The target is a GCN5-related N-acetyltransferase from Nitrosotenuis: MNAILELLVELGRPAPANKSEKIRFEKMIVAYISNKDKMLLVARENSKIVGLVSIVLMDRLNQVGKEMYIPELIVSSKYRGRGVGRKLVNQCVKIAKSNNCFRIRLESGYARTSSHKFYKKLGFEDYALTFKKILG

The starting binder is a nanobody, numbered sequentially along its chain: QVQLVETGGGLVQPGGSLKLSCAASGSTITDYQMGWYRQAPGKQRELVATMIGNEIIISEDSVKGRFTISRDNAKNTVYLQMNSLKPEDTAVYYCNARDRRKISVQYWGQGTQVTVSS

In silico complex, binder last:
Amino acid sequence: MNAILELLVELGRPAPANKSEKIRFEKMIVAYISNKDKMLLVARENSKIVGLVSIVLMDRLNQVGKEMYIPELIVSSKYRGRGVGRKLVNQCVKIAKSNNCFRIRLESGYARTSSHKFYKKLGFEDYALTFKKILG
Amino acid sequence: QVQLVETGGGLVQPGGSLKLSCAASGSTITDYQMGWYRQAPGKQRELVATMIGNEIIISEDSVKGRFTISRDNAKNTVYLQMNSLKPEDTAVYYCNARDRRKISVQYWGQGTQVTVSS
Repeated sequence: MNAILELLVELGRPAPANKSEKIRFEKMIVAYISNKDKMLLVARENSKIVGLVSIVLMDRLNQVGKEMYIPELIVSSKYRGRGVGRKLVNQCVKIAKSNNCFRIRLESGYARTSSHKFYKKLGFEDYALTFKKILG
Repeated sequence: QVQLVETGGGLVQPGGSLKLSCAASGSTITDYQMGWYRQAPGKQRELVATMIGNEIIISEDSVKGRFTISRDNAKNTVYLQMNSLKPEDTAVYYCNARDRRKISVQYWGQGTQVTVSS
């Protein structure tokens, strides 16, 4: 559990401010892996968790098949350049095919240029703009 | 398709121990994300412990340090070692096998009753 939380912080998710918030984040992860349309995959090196990917299967109106969305993909900075990210994405493709997904979709911020090269090398394309509205 | 049969439930005093077994047939457990769930009277079924990537244990907070999930691939069996049992652990315990590829597909055993009482 702690290694998963640390990777999510490295990705940019909030660190828990106290013990109560840590328990809440752990419960969110337990709920995630218990959901029939979601899965968390981990990559290990020498019994150490070094990467993770989260997936969500979603319906789209009038589409045959599902869409796989990847909200989180992170490889520990200490373990990059070893093919860990490619291995995780390849597993996502296998899962997507097995669930009759018509595509995999994700977002990568404008400043993440090495990630953009990584995804393009794996056959992804930058096809649309993403918009957000912060709600207070 | 996999079939799951739980055994090892029973009546035990607080502080006692039980070891639950989940025997699988029809498929190998290595094709599934294996887990244990429980359902207390009047409550929803909840995750107790599961293995991610065949080795990484994720457990519900109330059972951390007391319950341990393990597996024996040669026997096609998953276990739940339950120590320091408390009355609030009283529930029907279910084995779960979640397909690693078709992630919405899962299979359940019939459950085994665990009762912790003086």

All structures and binding outcomes here are computed predictions, and none has been measured.

Would a p.Ile103Pro/p.Ser104Lys design lose grip on the target? Yes, its predicted grip loosens sharply. In the parent's CDR3, Ile103 rests against target Lys38, Met39, Ile55 and Leu57, and its backbone hydrogen-bonds to target Asn99. Binder Ser104 hydrogen-bonds to target Asp37 and the Lys36 backbone. Proline may distort this stretch, but the design cannot be placed reliably, and either mutation could be responsible.

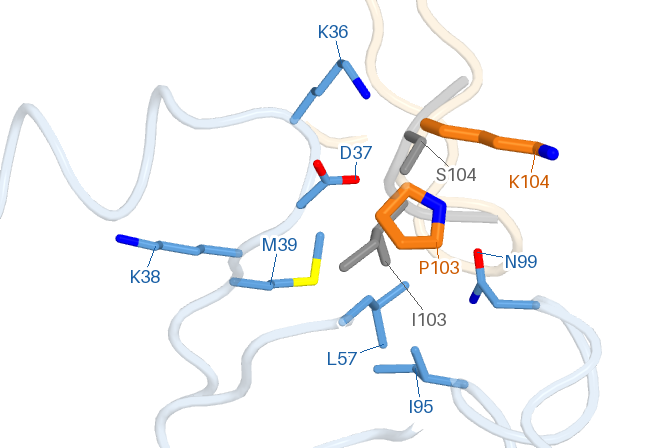
Mutations p.Ile103Pro/p.Ser104Lys are overlaid on the parent's pose near target Asp37, Met39 and Asn99, with old side chains gray, new ones orange and target residues blue. Throughout, dashed lines are the polar contacts of just the one model drawn; only those that persist from model to model count as bonds in the text.

If we introduce p.Ser104Val alone, does binding go down? Yes, predicted binding drops steeply, and no dependable pose emerges. Valine branches close to the backbone and lacks the hydroxyl that serine offers target Lys36 and Asp37, so it probably suits this polar spot poorly.

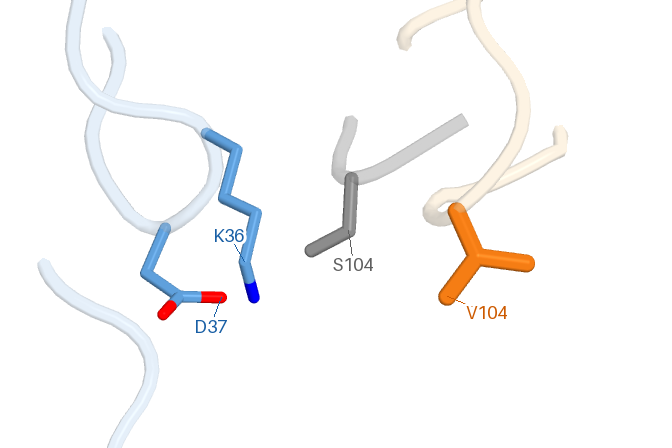
Mutation p.Ser104Val is overlaid on the parent's pose beside target Lys36 and Asp37.

How does p.Ile58Tyr/p.Ile103Tyr/p.Ser104Thr bind compared with the parent? It is predicted to bind far more weakly. The parent's Ile58, in CDR2, lies against target Met1 and Ile33. Tyrosine might crowd that site or the one around binder position 103, and threonine shares valine's branching, but without a trustworthy pose these remain guesses.

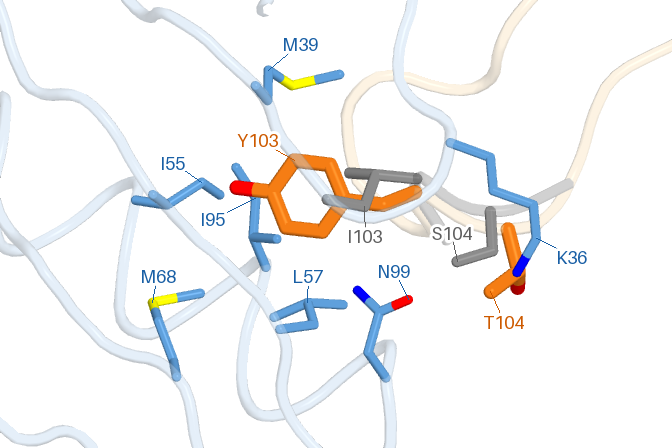
Mutations p.Ile103Tyr/p.Ser104Thr are overlaid on the parent's pose near target Lys36, Met39 and Leu57.

Does p.Ile56Phe/p.Arg98Leu improve binding? No, it is a large predicted regression, with no settled pose. In the parent, Ile56 touches target Val42 and Ile49, while Arg98 hydrogen-bonds to the target backbone at Ile33, Asn35, Lys36 and Lys38. Leucine's side chain cannot make those bonds, a plausible cause, although the bulkier phenylalanine may contribute.

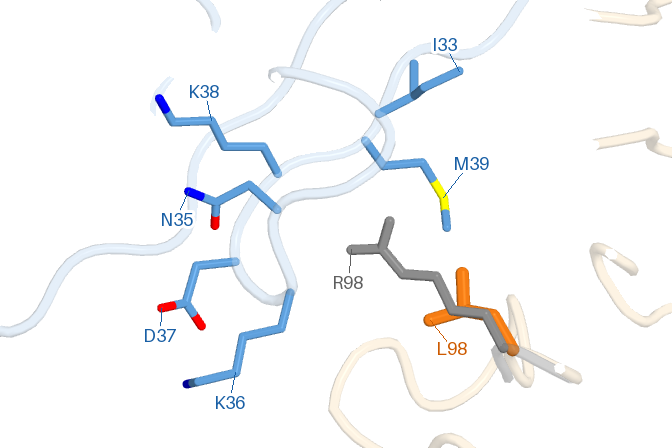
Mutation p.Arg98Leu is overlaid on the parent's pose near target Ile33, Asn35, Lys36 and Lys38.

Would p.Ser104Tyr loosen the binder's grip? No, its predicted grip tightens, and this design becomes the parent. Tyrosine gives up serine's bond to the target Lys36 backbone but still hydrogen-bonds to Asp37, and it now lies against target Lys36, Asp37, Leu57 and Lys66. Covering more surface while keeping a polar bond probably explains the gain.

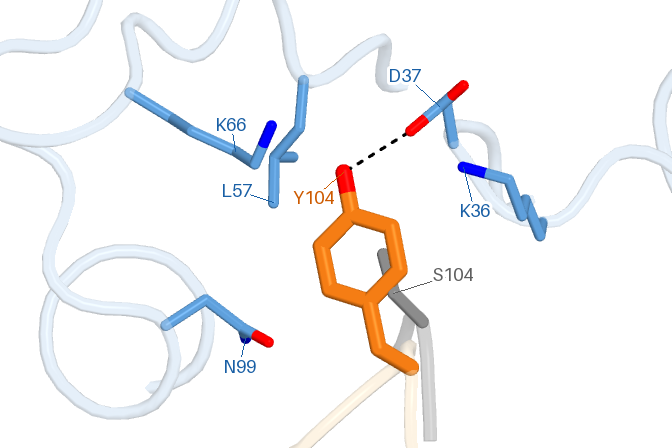
Mutation p.Ser104Tyr is shown with target Lys36, Asp37, Leu57 and Lys66.

If we add p.Gly53Gln/p.Arg101Leu, does binding fall? No, predicted binding rises, and both mutations carry forward. In CDR2, Gln53 meets target Val42 and hydrogen-bonds to its backbone, where glycine only grazed it. In CDR3, Leu101 removes a positive charge beside target Lys94, contacts Lys94 and Ile95, and keeps the backbone bond to target Asn99. Either change could supply the benefit.

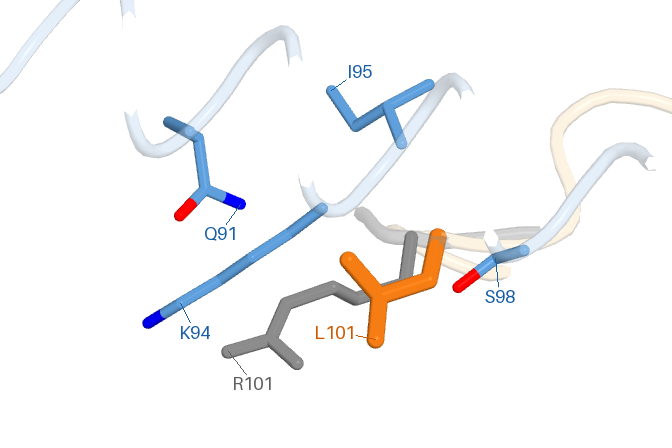
Mutation p.Arg101Leu is shown with target Lys94 and Ile95.

How does p.Glu55Asp/p.Arg100Leu compare with the parent? Its modelled binding is about the same, so the parent stays. The shorter Asp55 loses glutamate's packing against target Arg44 but preserves the salt bridge. Binder position 100 only skims target Met39 and Ile95 with either side chain.

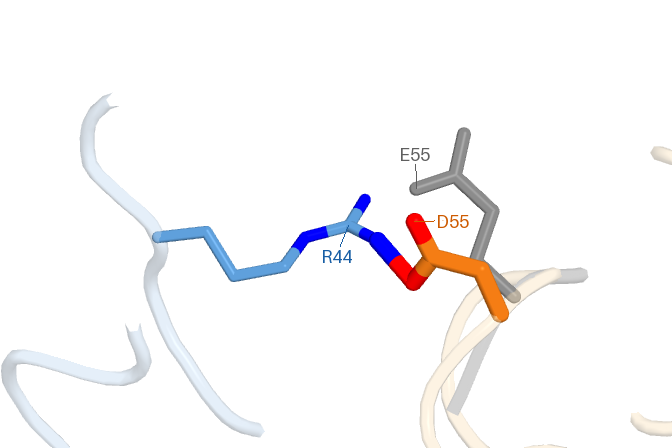
Mutation p.Glu55Asp is shown with target Arg44.

Is p.Arg100Leu an improvement by itself? No, predicted binding is essentially neither better nor worse, and the mutation is left behind. Leucine merely brushes target Met39, Gln91 and Ile95, which suggests that this position is too peripheral for a hydrophobic side chain to help.

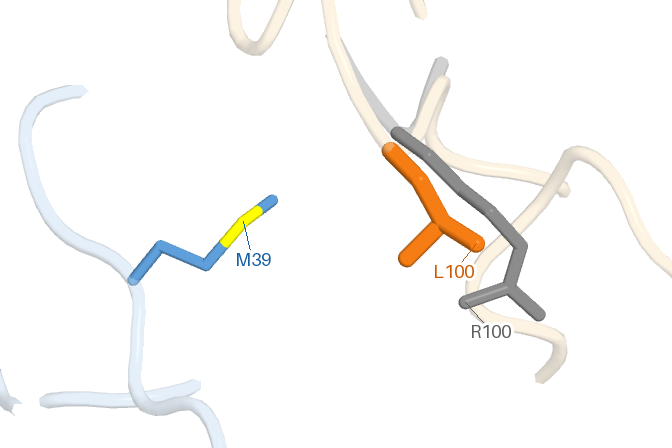
Mutation p.Arg100Leu is shown with target Met39.

Would a p.Lys102Gln design lose grip? Yes, its computed grip loosens greatly, leaving no reliable pose. The parent's Lys102 simply leans on target Ser98, a contact that does not explain so large a loss.

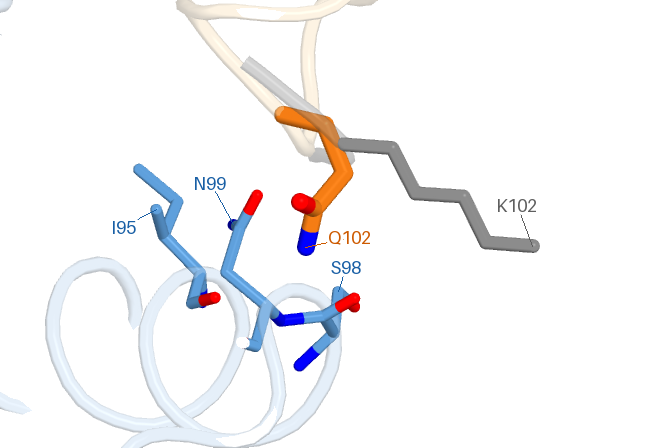
Mutation p.Lys102Gln is overlaid on the parent's pose near target Ile95, Ser98 and Asn99.

If we introduce p.Asp99Asn/p.Lys102Gln, does binding go down? Yes, predicted binding falls a long way. Binder residue 102 leaves target Ser98 and ends up grazing Val42, implying a shifted pose. Binder residue 99 loses its faint touch on target Met39, and CDR2 loses packing against target Arg44 and Ile49. Since p.Lys102Gln is damaging alone, it is the likelier cause.

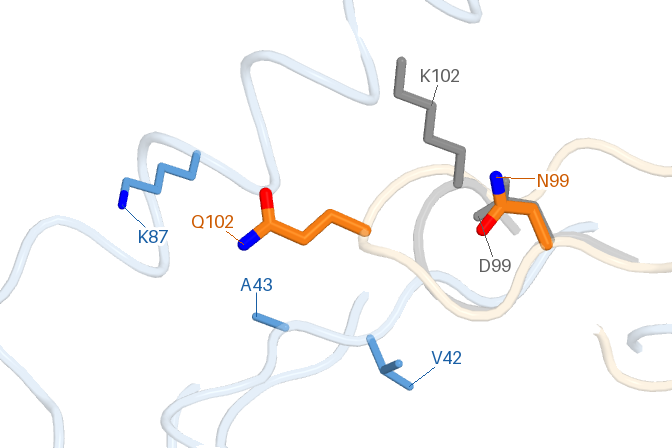
Mutations p.Asp99Asn/p.Lys102Gln appear near target Val42, Ala43 and Lys87, with the parent overlaid on the new pose.

How does p.Glu55Met/p.Arg98Lys/p.Leu101Phe bind relative to the parent? It is predicted to bind much more weakly. Binder Met55 touches target Arg44 and Ser47 but cannot form a salt bridge. Binder Lys98 keeps only the bond to the target Ile33 backbone, suggesting that charge alone cannot replace arginine's broad hydrogen-bonding group. Binder Phe101 retains target Lys94 but loses Ile95. The separate costs are unknown.

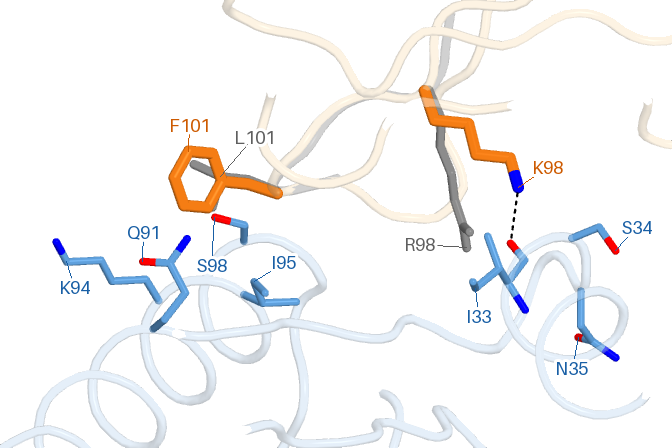
Mutations p.Arg98Lys/p.Leu101Phe are shown with target Ile33, Lys94 and Ile95.

Does p.Gln33Asn/p.Glu55Asp/p.Asp99Asn improve binding? Yes, it is a predicted improvement and becomes the parent. Binder Asp55 keeps the salt bridge to target Arg44. Binder residue 33, in CDR1, trades a glancing contact with target Ile33 for one with Met39, which binder residue 99 still brushes after losing its charge. Packing by binder Ile52 and Lys102 fades. These contacts do not explain the gain, and no single mutation can be credited.

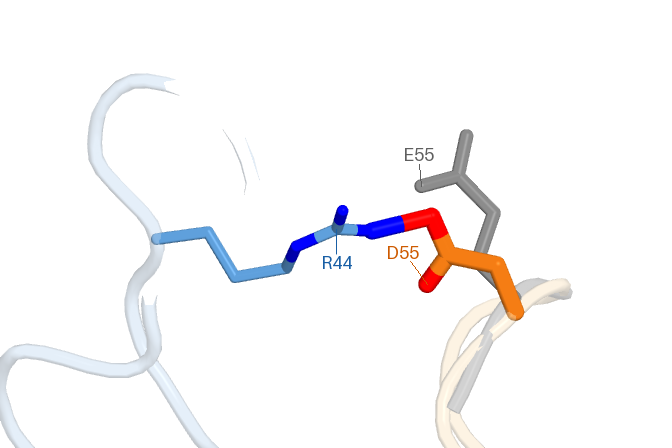
Mutation p.Glu55Asp is drawn beside target Arg44.

Would p.Leu101Tyr weaken the grip? No, the predicted grip stays about the same, and leucine is retained. Both residues rest on target Lys94 and bond through their backbone to target Asn99, so the ring apparently adds little.

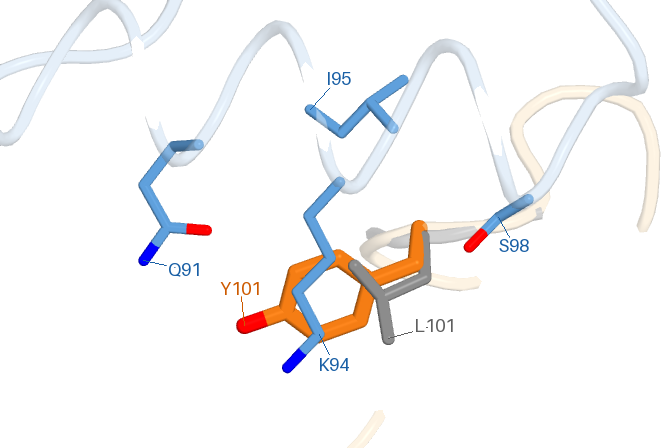
Mutation p.Leu101Tyr is shown with target Gln91, Lys94 and Ile95.

If we make p.Ser59Thr/p.Asn99Leu/p.Lys102His, does binding drop? Yes, predicted binding drops heavily, and the pose becomes uncertain. The parent's contacts here are all light: Ser59 with target Val30, Asn99 with target Met39, and Lys102 with target Ser98 and Asn99. They explain little, though the result fits the earlier sensitivity to replacing Lys102.

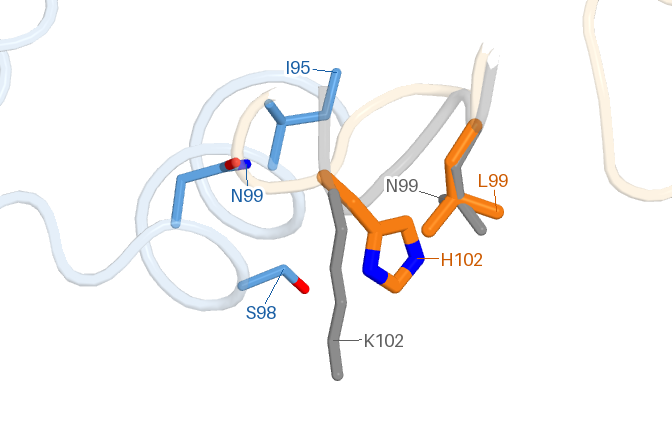
Mutations p.Asn99Leu/p.Lys102His are overlaid on the parent's pose near target Ile95, Ser98 and Asn99.

How does p.Ile52Tyr/p.Ile103Gln/p.Gln106Asp compare with the parent? Its modelled binding is far weaker, with no convincing placement. The parent's Ile52 and Gln106 hardly reach the target, whereas its Ile103 sits against target Met39 and Leu57. Polar glutamine may suit that hydrophobic patch badly, but its effect is not isolated.

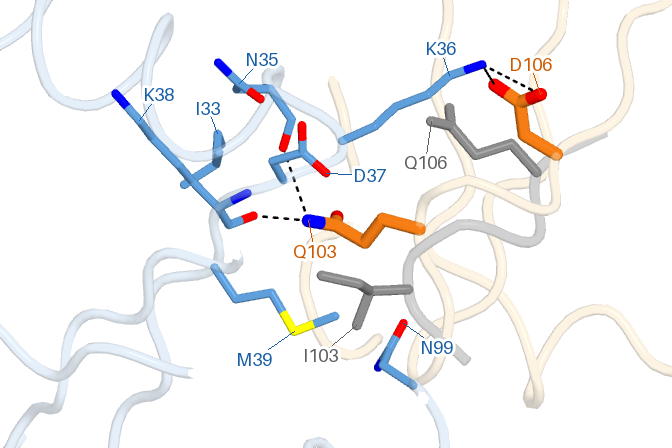
Mutations p.Ile103Gln/p.Gln106Asp are shown with target Lys36, Asp37, Met39 and Asn99.

Is p.Gln53Gly/p.Leu101Arg/p.Tyr104Ser an improvement? No, restoring these starting residues is a large predicted regression. Binder Gly53 loses the bond to target Val42, Arg101 returns positive charge beside target Lys94, and Ser104 makes only faint contacts where tyrosine packed broadly. This supports the combined value of the earlier mutations.

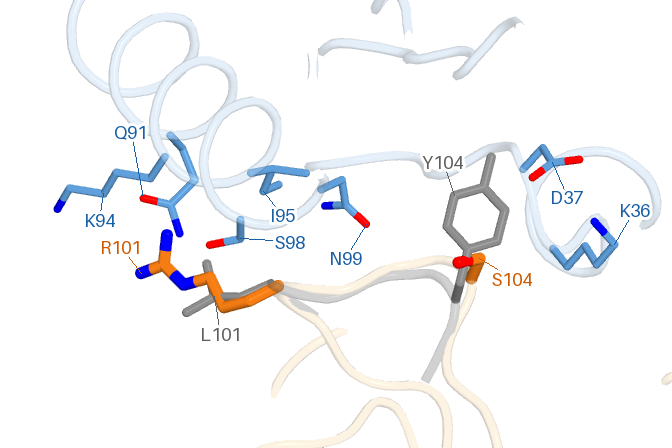
Mutations p.Leu101Arg/p.Tyr104Ser are shown with target Lys36, Asp37 and Lys94.

Would a p.Arg98His/p.Leu101Phe/p.Tyr104Phe design lose grip? Yes, its expected grip is much looser. Binder His98 loses arginine's backbone bonds and scarcely reaches target Lys38, while Phe101 no longer rests on target Lys94. Binder Phe104 keeps much of tyrosine's packing but has no hydroxyl for target Asp37. Any of these losses could matter.

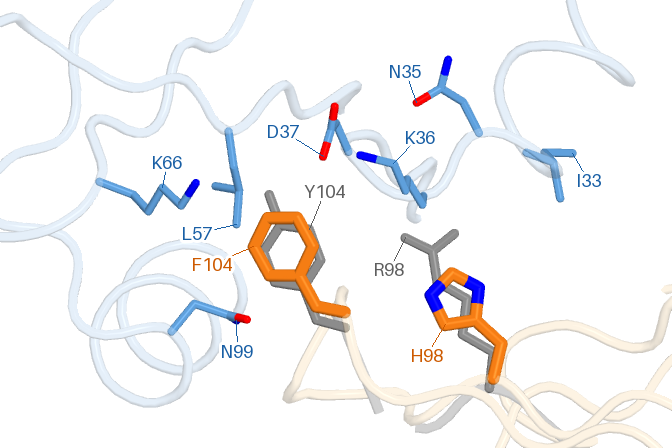
Mutations p.Arg98His/p.Tyr104Phe are shown with target Ile33, Asp37, Leu57 and Lys66.

The best design, predicted to bind far better than the start, carries p.Gln33Asn/p.Gly53Gln/p.Glu55Asp/p.Asp99Asn/p.Arg101Leu/p.Ser104Tyr: QVQLVETGGGLVQPGGSLKLSCAASGSTITDYNMGWYRQAPGKQRELVATMIQNDIIISEDSVKGRFTISRDNAKNTVYLQMNSLKPEDTAVYYCNARNRLKIYVQYWGQGTQVTVSS

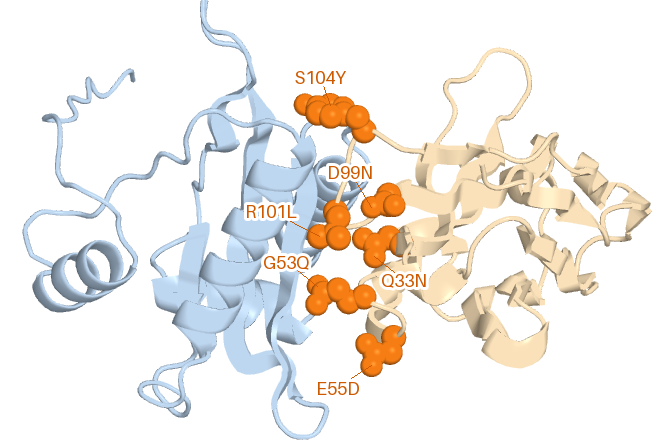
The final complex shows the target in pale blue and the binder in pale orange, with side chains that differ from the start as orange spheres.

For this target, the predictions favor a CDR3 with arginine at 98 to bond to the target backbone between Ile33 and Lys38, isoleucine at 103 against target Met39 and Leu57, and tyrosine at 104 to combine packing with a bond to target Asp37. That tyrosine is the only gain shown in isolation. Binder position 101 accepts uncharged leucine or tyrosine beside target Lys94.

In CDR2, the favored binder offers Gln53 to the target Val42 backbone, an acidic residue at 55 to target Arg44, and isoleucines at 56 and 58 to hydrophobic target side chains. Its framework adds Tyr37 and Leu47 against target Ser34, and a salt bridge from Lys64 to target Glu26.

The predictions argue against valine at binder position 104 and favor keeping Lys102 despite its sparse contacts. They also discourage replacing binder Arg98 or Ile103, although that evidence comes entirely from designs with several mutations.